The binder covers a surface of the target made up of an exposed β-strand, the loop that follows it, and the helices on either side. The target is a DJ-1/PfpI domain-containing protein from an Alphaproteobacteria bacterium, and the binder is a 67-residue miniprotein. All structures and effects on binding described here are computed predictions, not measurements.

Target sequence: MLVLPGGVKALEKLRQEKHVPAFIARWNERRKPIASTCHGAQLLISAKVAKGRKLSAYYSIEDDVNNAGAQYVNAPFVVDGNLVSSPHYQWMGEWMNAAIDLARKA

Starting binder sequence: QKNVYFIMALNEDSFEKIVRFLKKMEKLNAFEGDNVIILFPSDDEDDKEEVELQLKYLKKMAKKLAQ

Backbone model:
Amino acid sequence: MLVLPGGVKALEKLRQEKHVPAFIARWNERRKPIASTCHGAQLLISAKVAKGRKLSAYYSIEDDVNNAGAQYVNAPFVVDGNLVSSPHYQWMGEWMNAAIDLARKA
Amino acid sequence: QKNVYFIMALNEDSFEKIVRFLKKMEKLNAFEGDNVIILFPSDDEDDKEEVELQLKYLKKMAKKLAQ
């Protein structure tokens, strides 16, 4: 399972490292579990793996998620195939349990 | 059992560590098998209480998946 939490500034820099989106894209190509929180969805957008997915992300990037061809969902966590996502660290307990469940089924 | 890799970057100098780690994992064919990779990039401007809370949950996840 690949786990992508983080703050906006750190992820804005990390998404510019071409190997990071490329690694995520290859991870998703194998349908391996991905768990994202908050601004971690920016890495999914840069990896071009958000299109056609239901996902949650930090509230301020709803338009970015939708414009990437995803469906933004504001919920404690969202599971869509191999992806579990959450908008905010207030839901990290619920998100963590859902991520563990996804990883154990895979 | 799962192999769990927890890579934390607490400043800009540490982001290159994440990139080098991912390149190494790709060369080792880490896409095969039951690996858990946790990337936690943070910096000096992040709220310390929020960082510590996130770290608490990520460590708990890592422990549960390593069992």

The binder's second strand pairs with the target's strand, with backbone hydrogen bonds from Asn35, Ile37 and Leu39 to target Met1 and Val3. Its first helix lies along target Lys13, Leu14, Val20 and Phe23, and its second covers target Tyr89, Met92, Trp95, Met96 and Ile100. Each design is made from and compared with the baseline, the best binder so far.

Grafting S42F onto the starting binder improves its predicted grip on the target. Ser42, in the loop after the binder's pairing strand, only grazes target Ala10, whereas phenylalanine lies against target Gly6 and Gly7. Glycines leave their backbone exposed, which probably suits a flat ring. Binder Pro41 also gains a backbone hydrogen bond to target Gly7. S42F is carried into the baseline.

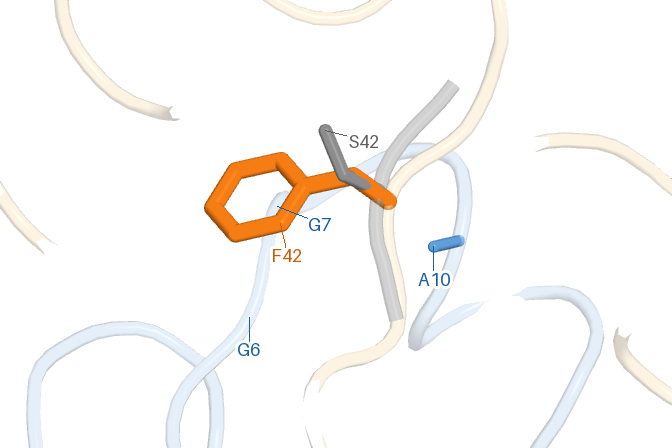
S42F beside target Gly6, Gly7 and Ala10, with the old side chain gray, the new one orange and target residues blue. Only one of the repeated predictions is pictured each time, with dashes for its possible hydrogen bonds; the discussion ignores those that don't recur across predictions.

Introducing F40W into the binder greatly decreases its predicted affinity. Tryptophan rests on target Pro5, which Phe40 only brushes, but neighboring binder Pro41 loses its contact with target Gly6 and its hydrogen bond to Gly7. The larger ring may gain its contact by displacing the end of the strand.

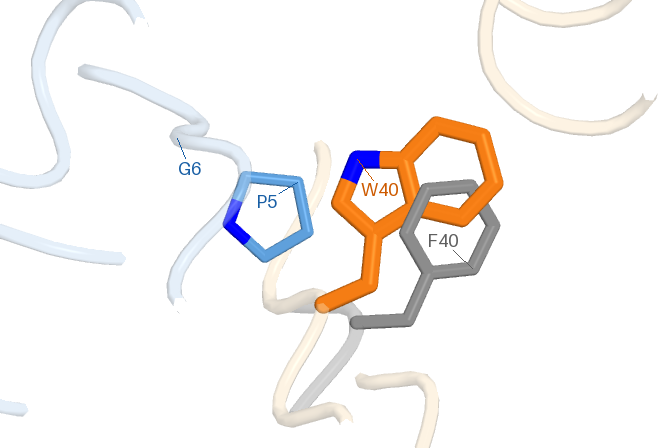
F40W beside target Pro5 and Gly6.

Against the target, E32L+L65R makes for a much worse binder in the prediction. In the baseline, binder Glu32 forms a salt bridge with target Arg30, and binder Leu65 rests on target Ile100. Leucine cannot keep the charge pair, and arginine is a poor match for a nonpolar partner. The design has no reliable modelled placement, however, so neither explanation can be checked.

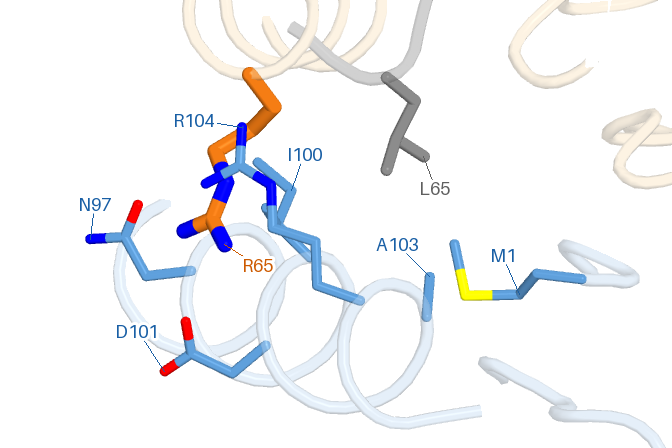
L65R, laid onto the baseline pose, near target Asn97, Ile100, Asp101 and Arg104.

Adding K23R+D46Y to the baseline loosens its modelled grip. Arg23 keeps the lysine's contact with target His19 and adds a hydrogen bond. Binder Asp46 hydrogen-bonds to the backbone of target Val8, Lys9 and Ala10, and tyrosine trades those bonds for packing against target Gly7 and Tyr89. That trade is a plausible cost, although the two replacements are not separated.

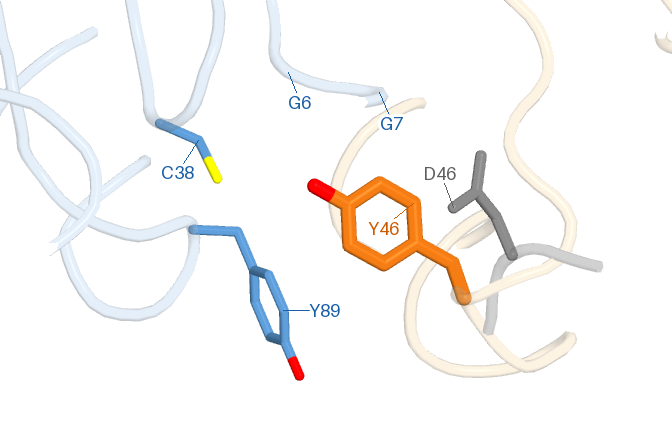
D46Y near target Gly6, Gly7 and Tyr89, with the old binder laid onto the new pose.

Introducing E12I+Q54R decreases the predicted affinity. Isoleucine lies against target Lys13, which Glu12 only skims in the baseline, but it removes a negative charge near that lysine. At binder position 54, arginine moves a hydrogen bond from the backbone of target Gly6 to that of Pro5 and adds contact with target Tyr89. This design alone cannot show which replacement is responsible.

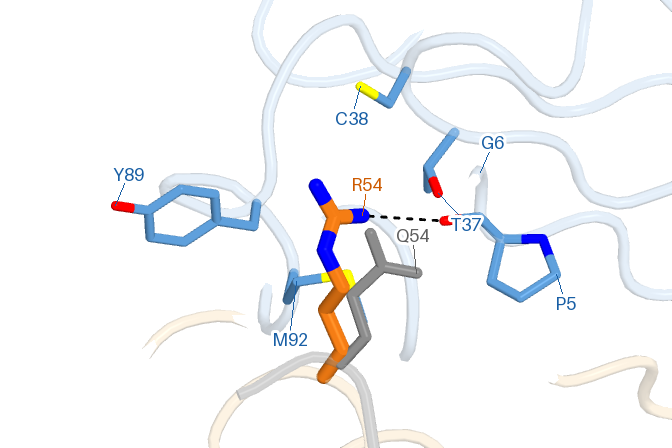
Q54R among target Pro5, Gly6, Tyr89 and Met92.

I37K is predicted to make a far worse binder. Binder Ile37 does two jobs: its backbone pairs with target Met1 and Val3, and its side chain nestles among target Leu2, Phe23 and Trp27. Lysine keeps no stable contact with the target. The likely reason is the cost of burying a charge in this hydrophobic cluster.

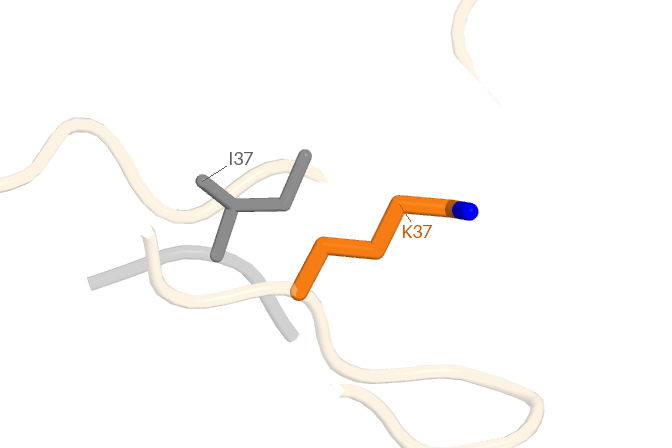
I37K, with the old binder laid onto the new pose and no target residue close enough to draw.

Grafting L22F+L39Y onto the baseline sharply loosens its predicted grip. Phe22 meets target Val20 and Phe23, as the leucine does. Tyr39, however, gives up the packing against target Leu2 and Leu4 and the backbone bond to Val3, and touches Pro5 instead. New bonds from binder Asp34 and Asn35 to target Met1 suggest that the strand shifts to accommodate one or both rings.

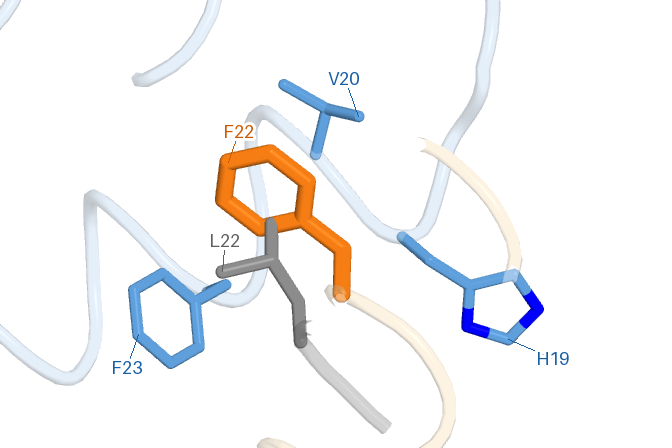
L22F beside target His19, Val20 and Phe23.

Introducing N35W+L39F greatly lowers the computed affinity. Trp35 retains the backbone bond to target Met1, and Phe39 keeps the leucine's contacts while also reaching target Leu14 and Leu43. Meanwhile binder Pro41 loses its hold on target Gly7 and Leu14. The added bulk may crowd neighboring residues, though neither replacement can be singled out.

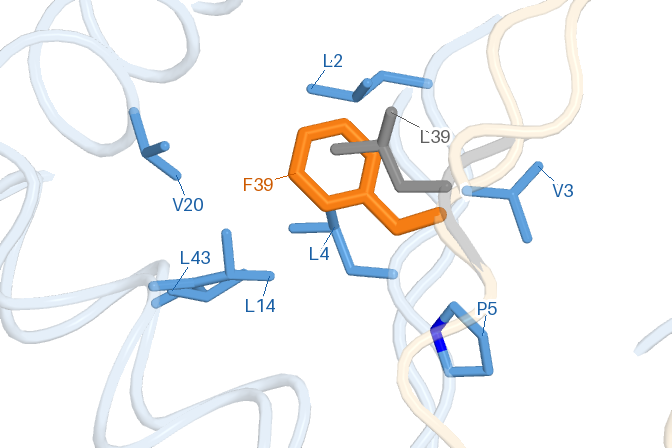
L39F among target Leu2, Val3, Leu4, Leu14 and Leu43.

Against the target, D46G+L58M makes for a worse predicted binder. Glycine loses the aspartate's hydrogen bonds to the backbone of target Val8, Lys9 and Ala10. Binder Leu58 fits among target Pro5, Met92 and Trp95, whereas methionine retains only Trp95. Both positions give up contacts, so either could account for the decline.

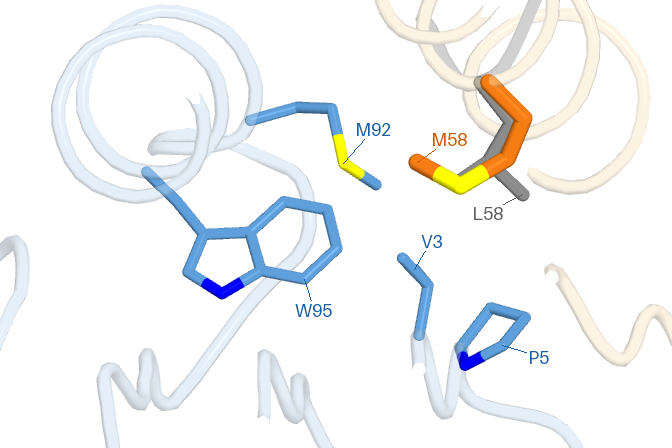
L58M among target Val3, Pro5, Met92 and Trp95.

Adding L39E+Y57W to the baseline severely weakens its expected grip. Binder Leu39 lies against target Leu2 and Leu4, and binder Tyr57 against target Met92 and Gly93. The new design cannot be placed with confidence, so its contacts are unknown. A carboxylate facing leucines is the more obvious chemical mismatch, but the tryptophan may also contribute.

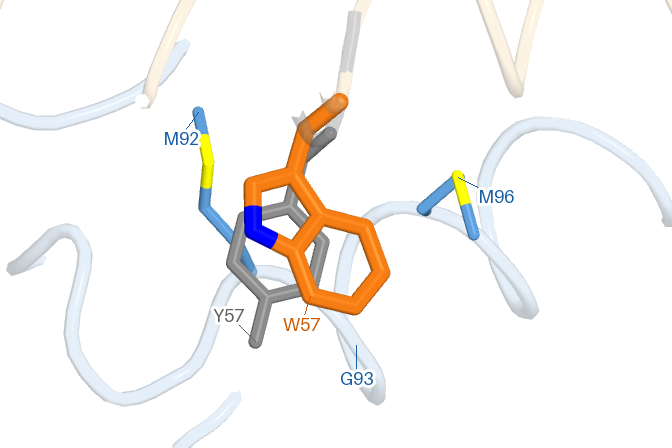
Y57W near target Met92, Gly93 and Met96.

Introducing Q54G+L58I decreases the modelled affinity. Ile58 keeps the leucine's partners, target Pro5, Met92 and Trp95. Gly54 loses the glutamine's hydrogen bond to target Gly6 and hardly reaches Met92. Glycine and β-branched isoleucine also favor helices less than the residues they replace, so the binder's second helix may be less stable.

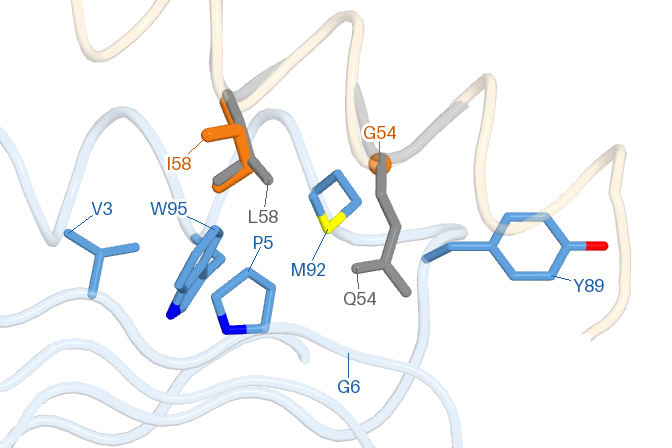
Q54G+L58I near target Pro5, Gly6, Met92 and Trp95.

L22Y makes for a much worse binder in the prediction. Tyrosine still meets target Val20 and Phe23, but binder Glu26 loses contact with that Phe23, and binder Leu39 with target Leu4. A large ring with a polar hydroxyl probably fits this nonpolar site poorly and disturbs the packing around it.

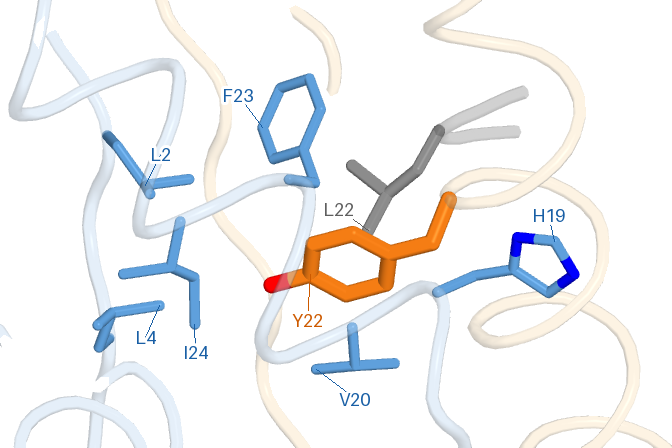
L22Y among target Leu2, Leu4, Val20 and Phe23.

Grafting I18Y onto the baseline greatly loosens its predicted grip. Both side chains rest on target Leu14, so the local contact does not explain the result. Elsewhere, binder Pro41 parts from target Gly6 and Gly7, and binder Lys2 loses its hydrogen bond to target Ala103. The bulkier residue may alter how the whole binder sits.

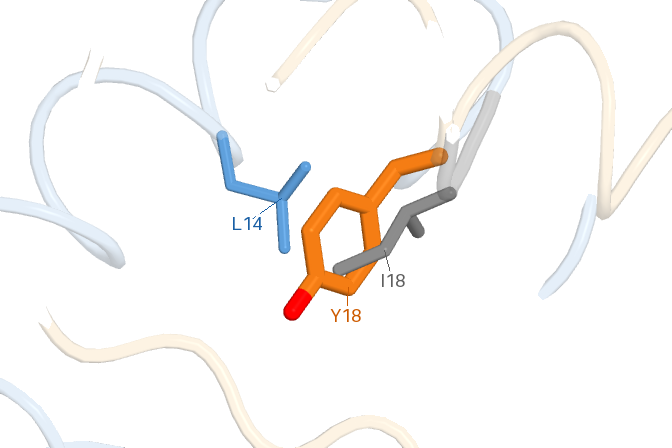
I18Y beside target Leu14.

Introducing Q54R alone leaves the predicted affinity about the same, and it is not kept. Arginine again bonds to the backbone of target Pro5 in place of Gly6 and reaches Tyr89. This points to E12I as the liability in E12I+Q54R, at least in that combination. Binder Pro41 also loses its bond to target Gly7 here, so that loss is not enough to explain a poorer design.

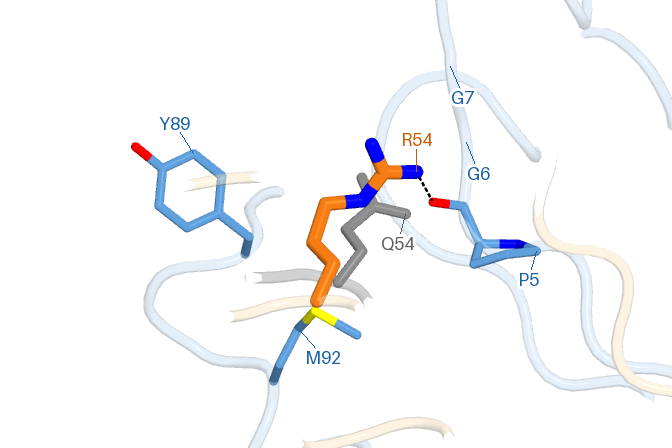
Q54R near target Pro5, Gly6, Gly7, Tyr89 and Met92.

Against the target, I38F is expected to make a worse binder. Phenylalanine touches target Val3, just as isoleucine does, and finds no new partner. Isoleucine's β-branched shape suits a strand, and the ring may fit less well between the paired chains.

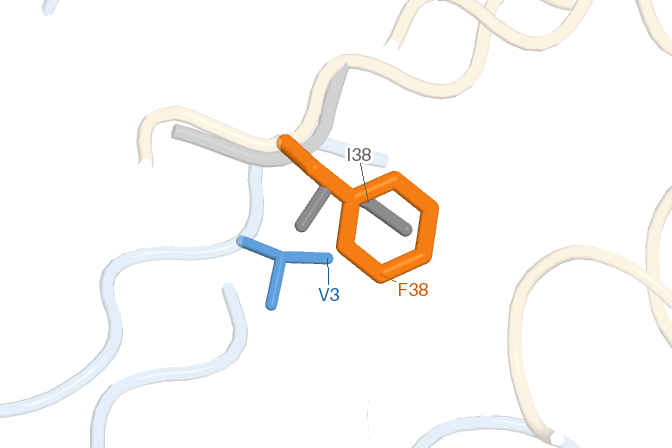
I38F beside target Val3.

Adding Y57Q to the baseline leaves its modelled grip essentially unchanged. Tyrosine covers target Met92 and Gly93, while glutamine touches only Met92. The aromatic ring appears dispensable, although new contacts from binder Glu50 and Gln54 to target Tyr89 may compensate. The baseline keeps Tyr57.

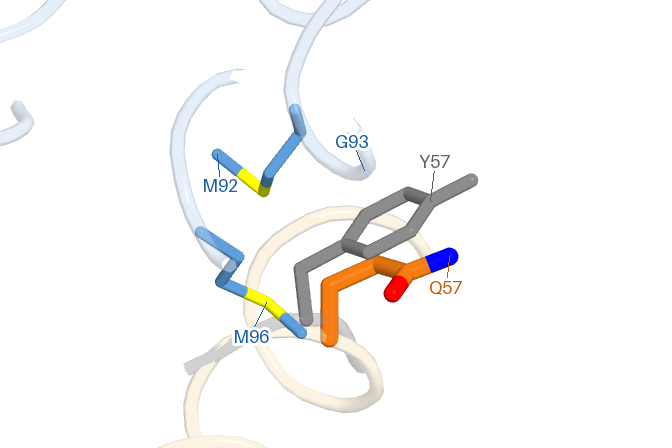
Y57Q near target Met92, Gly93 and Met96.

Introducing I37E sharply decreases the predicted affinity. Like lysine, glutamate keeps neither the pairing with target Met1 and Val3 nor the packing among Leu2, Phe23 and Trp27. Since opposite charges fare alike, the likely requirement at this position is a nonpolar side chain.

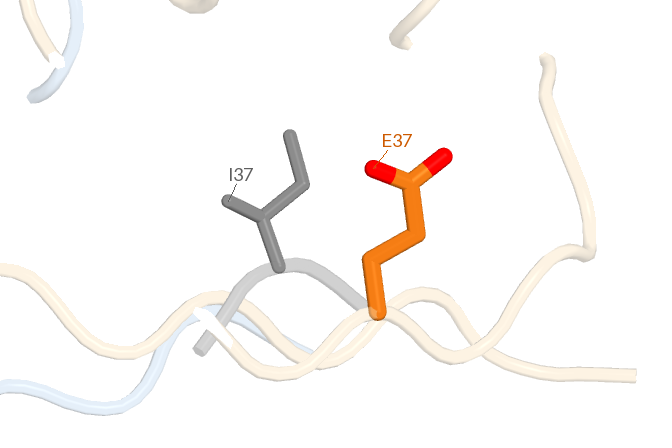
I37E, with the old binder laid onto the new pose and no target residue near enough to show.

Y57A makes for a binder predicted to be about as good as the baseline. Even alanine reaches target Met92, though the contact with Gly93 is lost. Together with Y57Q, this suggests that binder position 57 needs little bulk. The replacement is not carried forward.

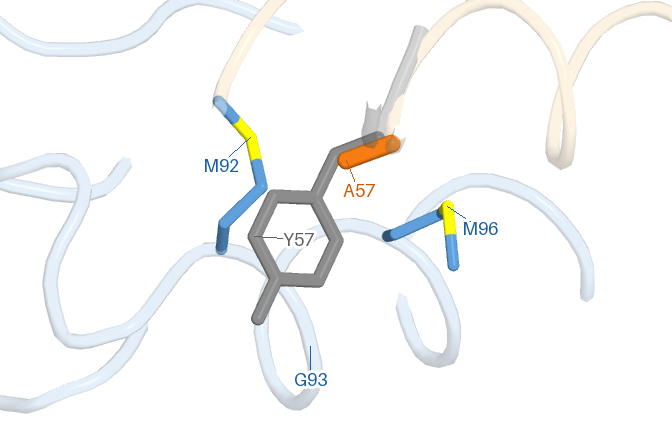
Y57A near target Met92, Gly93 and Met96.

Grafting F15L+E45D onto the baseline improves its predicted grip. Leu15 keeps the phenylalanine's contacts with target Ala10 and Lys13. Asp45 forms a salt bridge with target Lys9, which Glu45 only grazes in the baseline, and binder Glu50 regains a hydrogen bond to target Tyr89, although binder Asp43 loses a salt bridge to target Lys13. The shorter acid may position its charge better, but the gain cannot be assigned to either replacement. Both are kept.

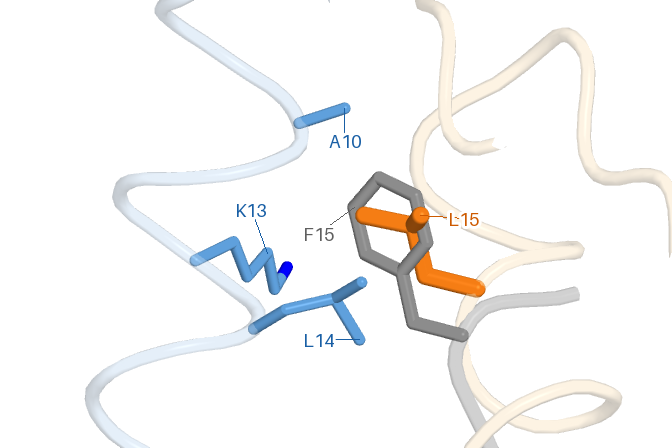
F15L beside target Ala10, Lys13 and Leu14.

The best design overall is F15L+S42F+E45D, which has a confidently modelled interface and is predicted to bind better than the starting binder.

Final binder sequence: QKNVYFIMALNEDSLEKIVRFLKKMEKLNAFEGDNVIILFPFDDDDDKEEVELQLKYLKKMAKKLAQ

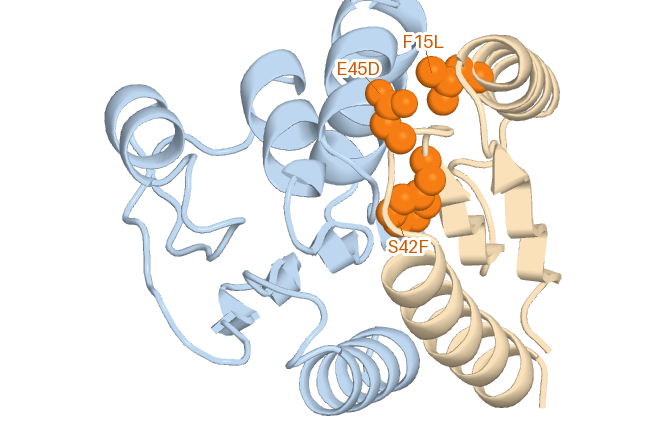
The final complex, with the target pale blue, the binder pale orange and the side chains that differ from the start as orange spheres.

For this target, the predictions favor a binder strand that pairs with target Met1 and Val3 and carries compact hydrophobic side chains: Ile37 against target Leu2, Phe23 and Trp27, followed by Ile38 and Leu39. They also favor aliphatic residues at binder positions 18 and 22, facing target Leu14, Val20 and Phe23. Charge at binder position 37 and larger rings at 18, 22, 38 or 40 are best avoided. Every design that replaces Leu39 also fares much worse, though always with a second replacement present.

Around this core, the predictions favor a phenylalanine at binder position 42 over target Gly6 and Gly7, and Leu15 together with Asp45, whose acid pairs with target Lys9. Less direct evidence supports keeping the binder's acidic Glu12, Glu32 and Asp46, and its Leu58 and Leu65 against the nonpolar face of the target's last helix. Binder position 54 tolerates arginine, and position 57 tolerates glutamine or alanine, with no predicted gain.